# Nanobody substitutions against a C-type lysozyme inhibitor domain

The target is a C-type lysozyme inhibitor domain-containing protein from Methylopila.

Target sequence: MRRFAKGLVALAAVAGSGCAADVRPSLSPSAELADPVRYACNDGSFLSVRFQGDAADVTMVDGEKARLSRLRATSGVRYAADGYDLWSQGDTATWTAKGSPATACLAT

Starting nanobody, numbered sequentially along the chain: QVQLVESGGGSVQPGGSLRLSCVVSGYIPSDAFIGWFRQVPGKGLEWVSGINRGDGKAYYADSVKGRFTISQDNAKNTVYLQMNSLKPEDTAMYYCAALYLDEDTKLASAYWGKGTQVTVSS

Predicted structure:
Amino acid sequence: MRRFAKGLVALAAVAGSGCAADVRPSLSPSAELADPVRYACNDGSFLSVRFQGDAADVTMVDGEKARLSRLRATSGVRYAADGYDLWSQGDTATWTAKGSPATACLAT
Amino acid sequence: QVQLVESGGGSVQPGGSLRLSCVVSGYIPSDAFIGWFRQVPGKGLEWVSGINRGDGKAYYADSVKGRFTISQDNAKNTVYLQMNSLKPEDTAMYYCAALYLDEDTKLASAYWGKGTQVTVSS
Repeated sequence: MRRFAKGLVALAAVAGSGCAADVRPSLSPSAELADPVRYACNDGSFLSVRFQGDAADVTMVDGEKARLSRLRATSGVRYAADGYDLWSQGDTATWTAKGSPATACLAT
Repeated sequence: QVQLVESGGGSVQPGGSLRLSCVVSGYIPSDAFIGWFRQVPGKGLEWVSGINRGDGKAYYADSVKGRFTISQDNAKNTVYLQMNSLKPEDTAMYYCAALYLDEDTKLASAYWGKGTQVTVSS
């Protein structure tokens, strides 16, 4: 769950390890009510991610899309499928695409 | 500890120019990404431009391409944003941020500056 508030922008908005170390009670697609989160990544790529509780819908800069399933994580929220891995903590995420090194990403 | 300090903001008329600086102190990896972001009150954060320190490749949002130029001086740990042909819609608080992957944990790290105000008044 992102606390999208004006404060996220100006400071280290630390919704980090505390924001999602748990299973969300709703498993329905109603989580699609959340606005997508856009990430800028340190390899110059971008992601648009819609978090949907137990799934995350990722749209990549080339238009490719992937639906990732939630994994257990000791901190933050983590999703994976088919060689893609998104590990989100607060306003940052680690993104791995098939055959590529992991990248660091920042919510915009 | 890592700190980022922006400077160079101010007020200009439409069509004017400003040069923002982001000075980084503390250790960051040589391939860290340094980005500029801006926020208008009541709106979300908008990515503007970024540069990878390792390969020097620069990136721009479509709204600023051709008008803004990002560059770096690694000897001074400084990233610059040259802003030309400024428009009233460029009015915002501008922040720089450093973004990199921690090698040991594989977690992303981000550090933000406190921002510098840019005002373009007609």

All structures and binding effects here are computed predictions, not measurements.

## Step 1: K106G + A110V

This CDR3 pair is predicted to be tolerated. G106 retains the hydrogen bond to target T94, which comes from the backbone and needs no lysine side chain. V110 rests against target T92 and L106, which alanine only grazes, and binder L101 reaches target T103. The added contact brings no net gain, so the starting design remains the parent.

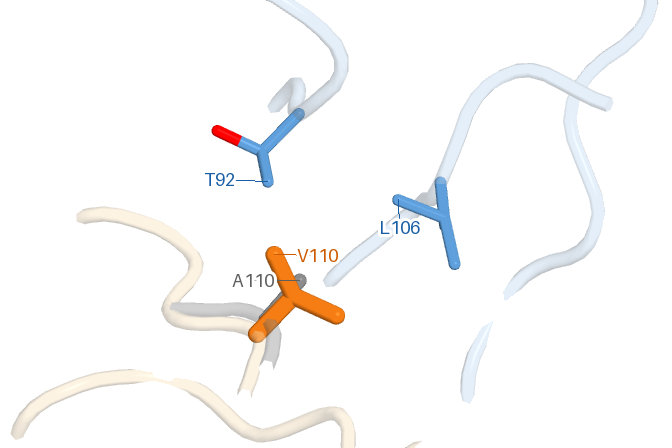
A110V beside target T92 and L106, with the old side chain gray, the new one orange and target residues blue. In every panel, a dashed line is a polar contact in that particular model; the text follows the consensus of the predictions, so the two can differ.

## Step 2: L101N + A108Y

The modelled interaction gets much weaker, and the pair is dropped. In the parent's CDR3, L101 lies against target T94, A102 and A104, while A108 hydrogen-bonds through its backbone to target T92 and T94. The variant has no reliable placement. Asparagine may remove useful nonpolar contact, or tyrosine may crowd the closely paired backbone.

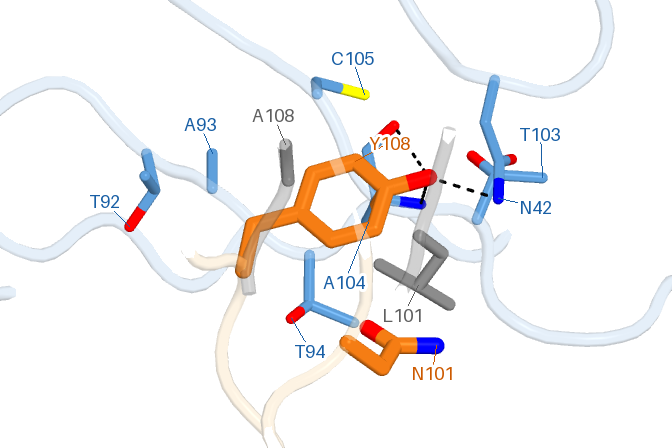
A108Y and L101N near target T92, T94 and A104.

## Step 3: L99F

L99F performs on a par with the parent in silico and is not adopted. CDR3 residue L99 sits against target N42, A104, C105 and L106. Phenylalanine preserves these contacts and adds target C41, suggesting room for a larger hydrophobic group but little reward for it.

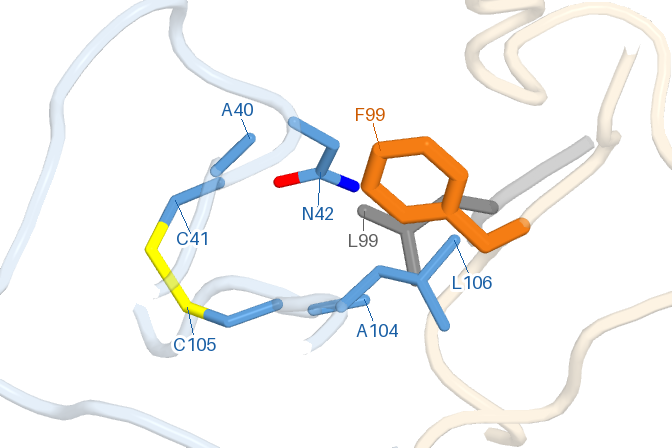
L99F among target C41, N42 and A104 to L106.

## Step 4: L99Q

Glutamine here underperforms in silico, so leucine stays. Q99 forms hydrogen bonds to target N42 and the backbone of target A104, but loses leucine's close packing with A104 and C105. The new polar bonds apparently do not repay the lost hydrophobic fit.

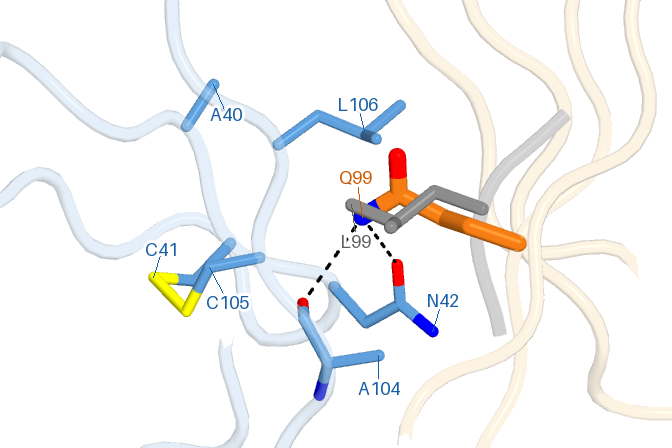
L99Q among target N42 and A104 to L106.

## Step 5: L99V + A108L

The pair is predicted to be severely damaging and is discarded. No dependable complex emerges. Valine may be too short to span target N42 and A104 to L106, while leucine adds bulk where binder A108 fits against target T92 and A104. Either could be responsible.

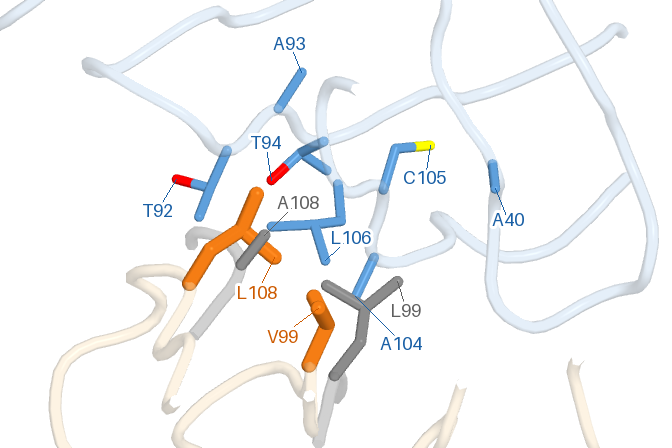
A108L and L99V near target T92, T94 and A104 to L106.

## Step 6: F33R + L99M + L101P + L107M

This set underperforms badly in silico, with no convincing docking, and the parent stands. It puts a charge where F33 in CDR1 meets target N42 and replaces three contacting CDR3 leucines, including L107 against target W87 and Q89. Proline could also distort the loop, but the effects cannot be separated.

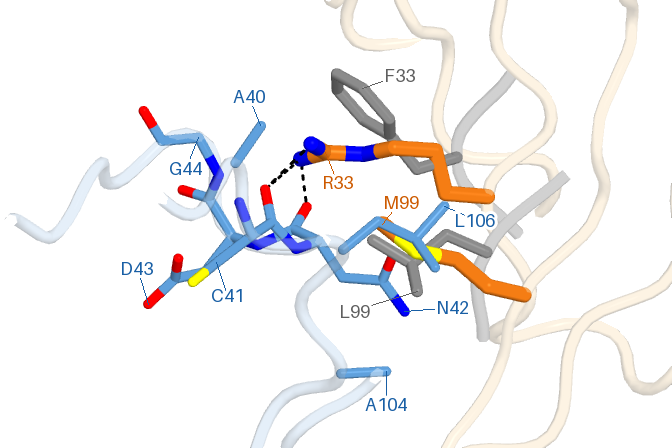
L99M and F33R near target C41, N42, A104 and L106.

## Step 7: Y59L + Y100I + L101T + T105W

The modelled interaction weakens sharply, and none of the four is kept. In the parent, Y59 in CDR2 leans on target G44, while Y100 and T105 in CDR3 only brush the target. Threonine at 101 offers less nonpolar surface to target T94, A102 and A104, but without a trustworthy pose this is just one possible cause.

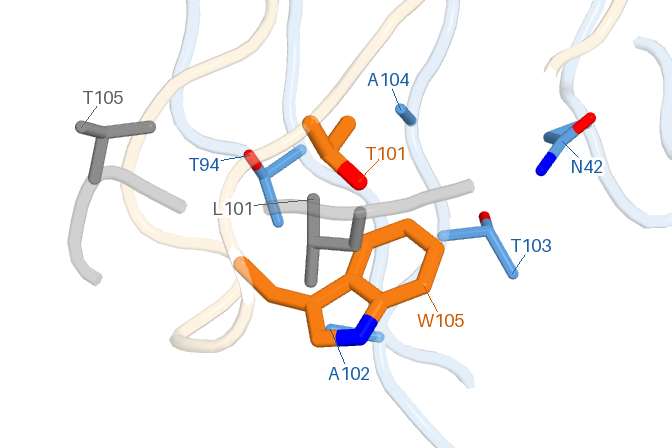
L101T and T105W, with target T94, A102 and A104 among the residues drawn.

## Step 8: P29F + G54N + A58T + L107R

Together these are predicted to be tolerated, and the parent is unchanged. Binder positions 29 (CDR1), 54 and 58 (CDR2) make no lasting target contact before or after. R107 stays against target W87 but loses Q89. The pose shifts, and binder L101 trades target A104 for T103, so the fit seems to accommodate some rearrangement.

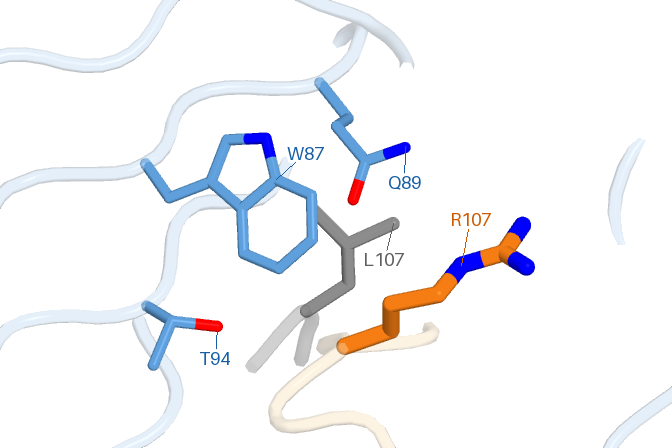
L107R near target W87, Q89 and T94.

## Step 9: F33N + Y59E + L99I + L101Y

The combination is predicted to be highly damaging and is set aside. It removes the aromatic rings facing target N42 and G44 and reshapes both leucines that flank target A104. The binding mode becomes uncertain, so no single substitution can be blamed.

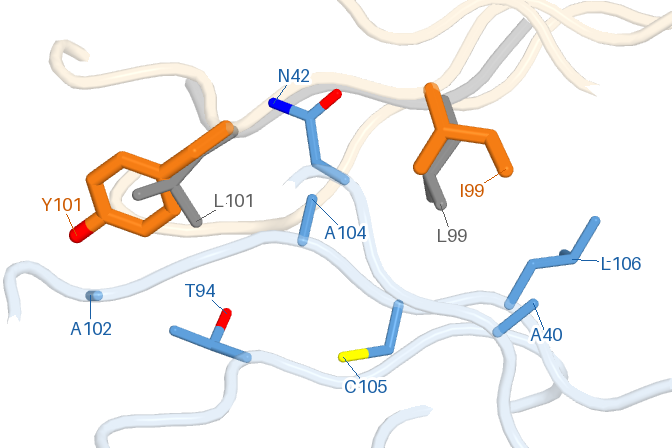
L99I and L101Y near target N42, T94, A102 and A104.

## Step 10: Y59W + L99G

This variant falls far short of the parent in silico and is not kept. Tryptophan enlarges the ring beside target G44, while glycine removes the whole side chain contacting target N42 and A104 to L106. An emptied hydrophobic site is a plausible cause, though no reliable pose is available to confirm it.

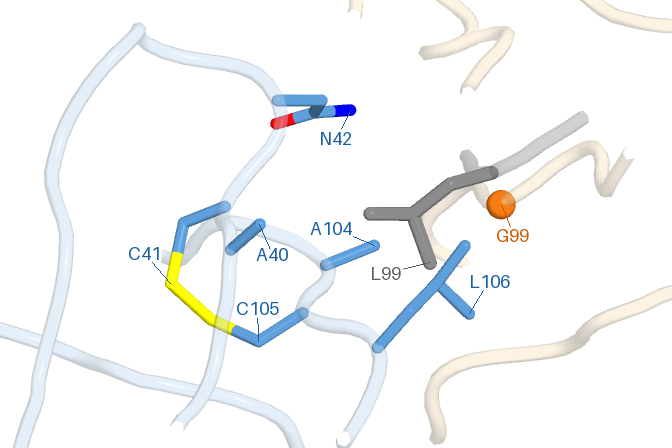
L99G beside target N42 and A104 to L106.

## Step 11: L107E

The modelled interaction gets stronger, and this design becomes the parent. Like leucine, E107 lies against target W87 and Q89. The pose shifts and binder L101 picks up target T103. Glutamate may suit this partly polar patch, but the contacts do not clearly explain the gain, since the T103 contact also appears in the neutral steps 1 and 8.

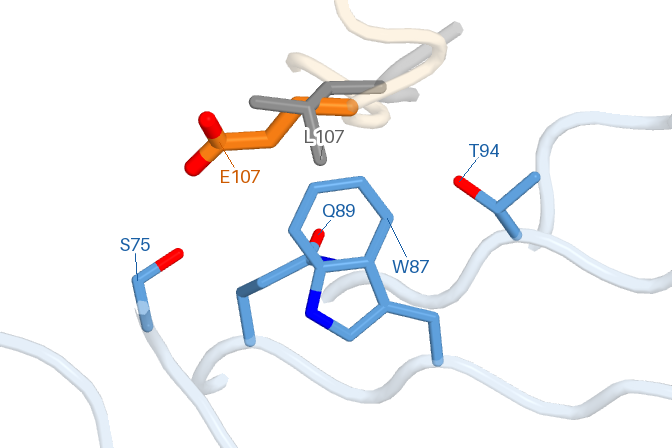
L107E near target S75, W87 and Q89.

## Step 12: F33M + Y59D + L99N + Y100L

Against the new parent, these substitutions underperform by a wide margin in silico and are dropped. Aspartate replaces a ring touching target D43 and G44, risking charge repulsion. Asparagine puts a polar group against target A104 to L106, and the ring at target N42 is lost too. With no credible pose, these remain candidate explanations.

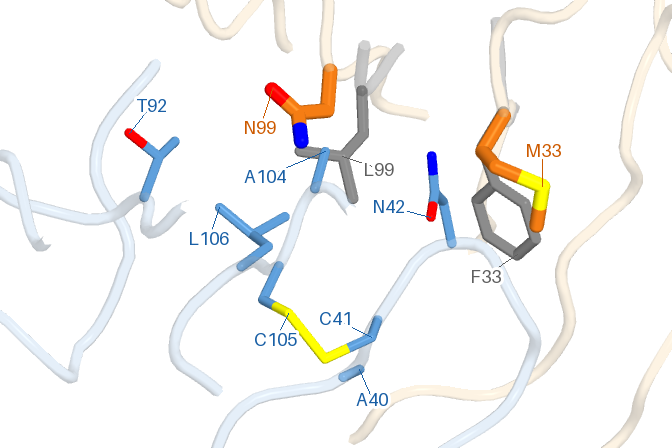
L99N and F33M, overlaid on the parent's pose, near target N42 and A104 to L106.

## Step 13: F33Y + E103K

The pair is predicted to be strongly advantageous and is carried forward. Y33 keeps the ring against target N42, and CDR3 position 103 has no persistent contact with either charge. Elsewhere, binder E107 gains a hydrogen bond to target Q89 and binder A110 settles against target L106. The benefit may be indirect and cannot be assigned to either substitution.

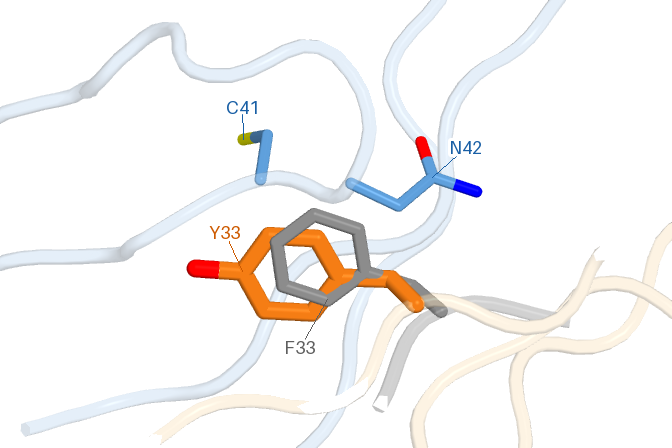
F33Y beside target C41 and N42.

## Step 14: Y59W + Y100W + D102E + K106G

This set outperforms the parent in silico and replaces it. W59 still covers target D43 and G44, though without tyrosine's hydrogen bond to the D43 backbone. In CDR3, W100 only skims the target, E102 makes no stable contact, and G106 keeps the backbone bond to target T94.

Binder E107 gains a hydrogen bond to target S75, while binder A110 loosens from target L106. No substitution can be credited alone, but the acceptance of W59 here points to L99G as the likelier problem in step 10.

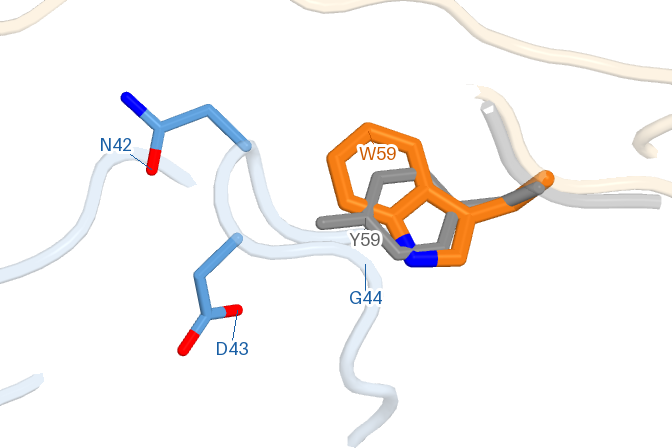
Y59W beside target N42, D43 and G44.

## Step 15: L99M + A110S

The modelled interaction becomes far weaker, and the parent is retained. M99 keeps all of leucine's partners and adds target C41, while S110 presses on target L106, which alanine only brushes. The contacts do not explain the loss. Methionine's flexibility or a hydroxyl against a hydrophobic side chain could contribute.

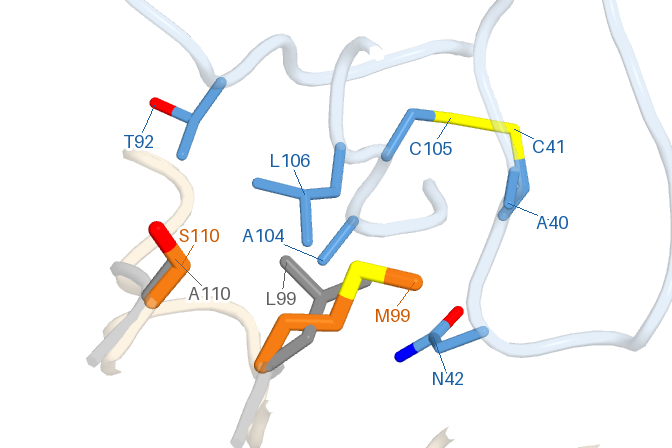
L99M and A110S near target C41, T92 and A104 to L106.

## Step 16: E107R + A108G

These substitutions are predicted to be damaging and are not adopted. R107 reproduces glutamate's hydrogen bonds to target S75 and Q89 and its contact with W87. G108 keeps the backbone bond to target T92 but loses the one to T94, along with alanine's contacts with target A93 and A104. This suggests glycine loosens the pairing, although the charge reversal may also matter.

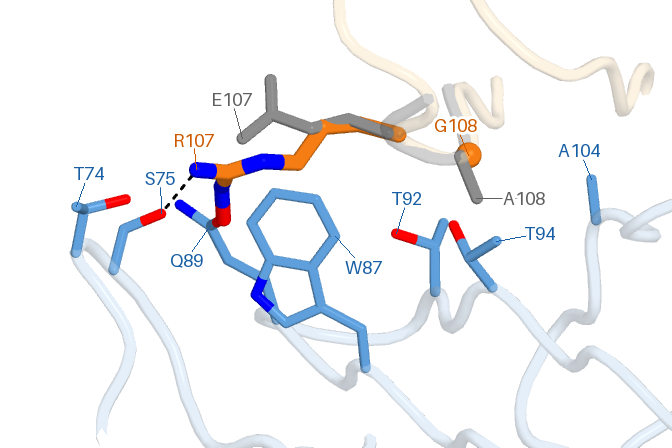
E107R and A108G near target S75, W87, Q89, T92 and T94.

## The final design and what the target favors

The best design comes from step 14 and far outperforms the start in silico, with a confidently predicted interface. It carries F33Y + Y59W + Y100W + D102E + E103K + K106G + L107E.

Final sequence: QVQLVESGGGSVQPGGSLRLSCVVSGYIPSDAYIGWFRQVPGKGLEWVSGINRGDGKAWYADSVKGRFTISQDNAKNTVYLQMNSLKPEDTAMYYCAALWLEKDTGEASAYWGKGTQVTVSS

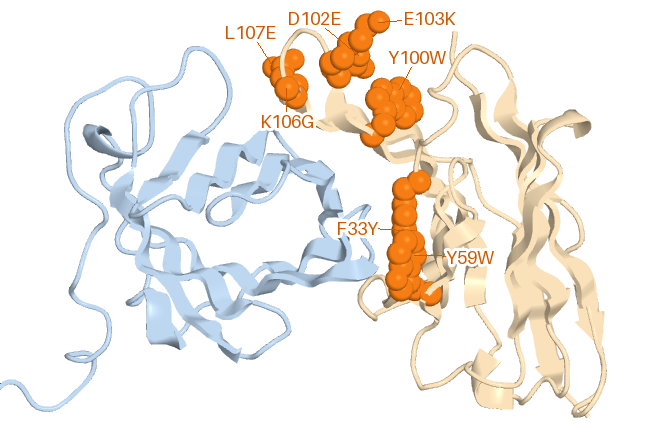
The whole final complex, with the target pale blue, the binder pale orange and side chains that differ from the start as orange spheres.

The predictions favor a CDR3 that pairs its backbone with target T92 and T94 and sets hydrophobic side chains around target A104. Binder position 99 suits leucine or phenylalanine. Leucine at 101 and alanine at 108 are best left in place, as every variant altering them does worse, though always alongside other substitutions. Binder position 106 contributes through its backbone and accepts glycine.

At binder position 107, glutamate is favored, lying against target W87 and, in the final design, hydrogen-bonding to target S75 and Q89. The best designs keep aromatic rings at binder 33, against target N42, and at binder 59, against target D43 and G44. The untested framework residues F37, L45, W47 and W112 complete the interface on target A40, F46, L106 and T108.

The predictions argue against polar or very small side chains at binder 99, bulk or glycine at 108, and replacing several contacting residues at once. Extra contacts or hydrogen bonds alone do not ensure stronger predicted binding.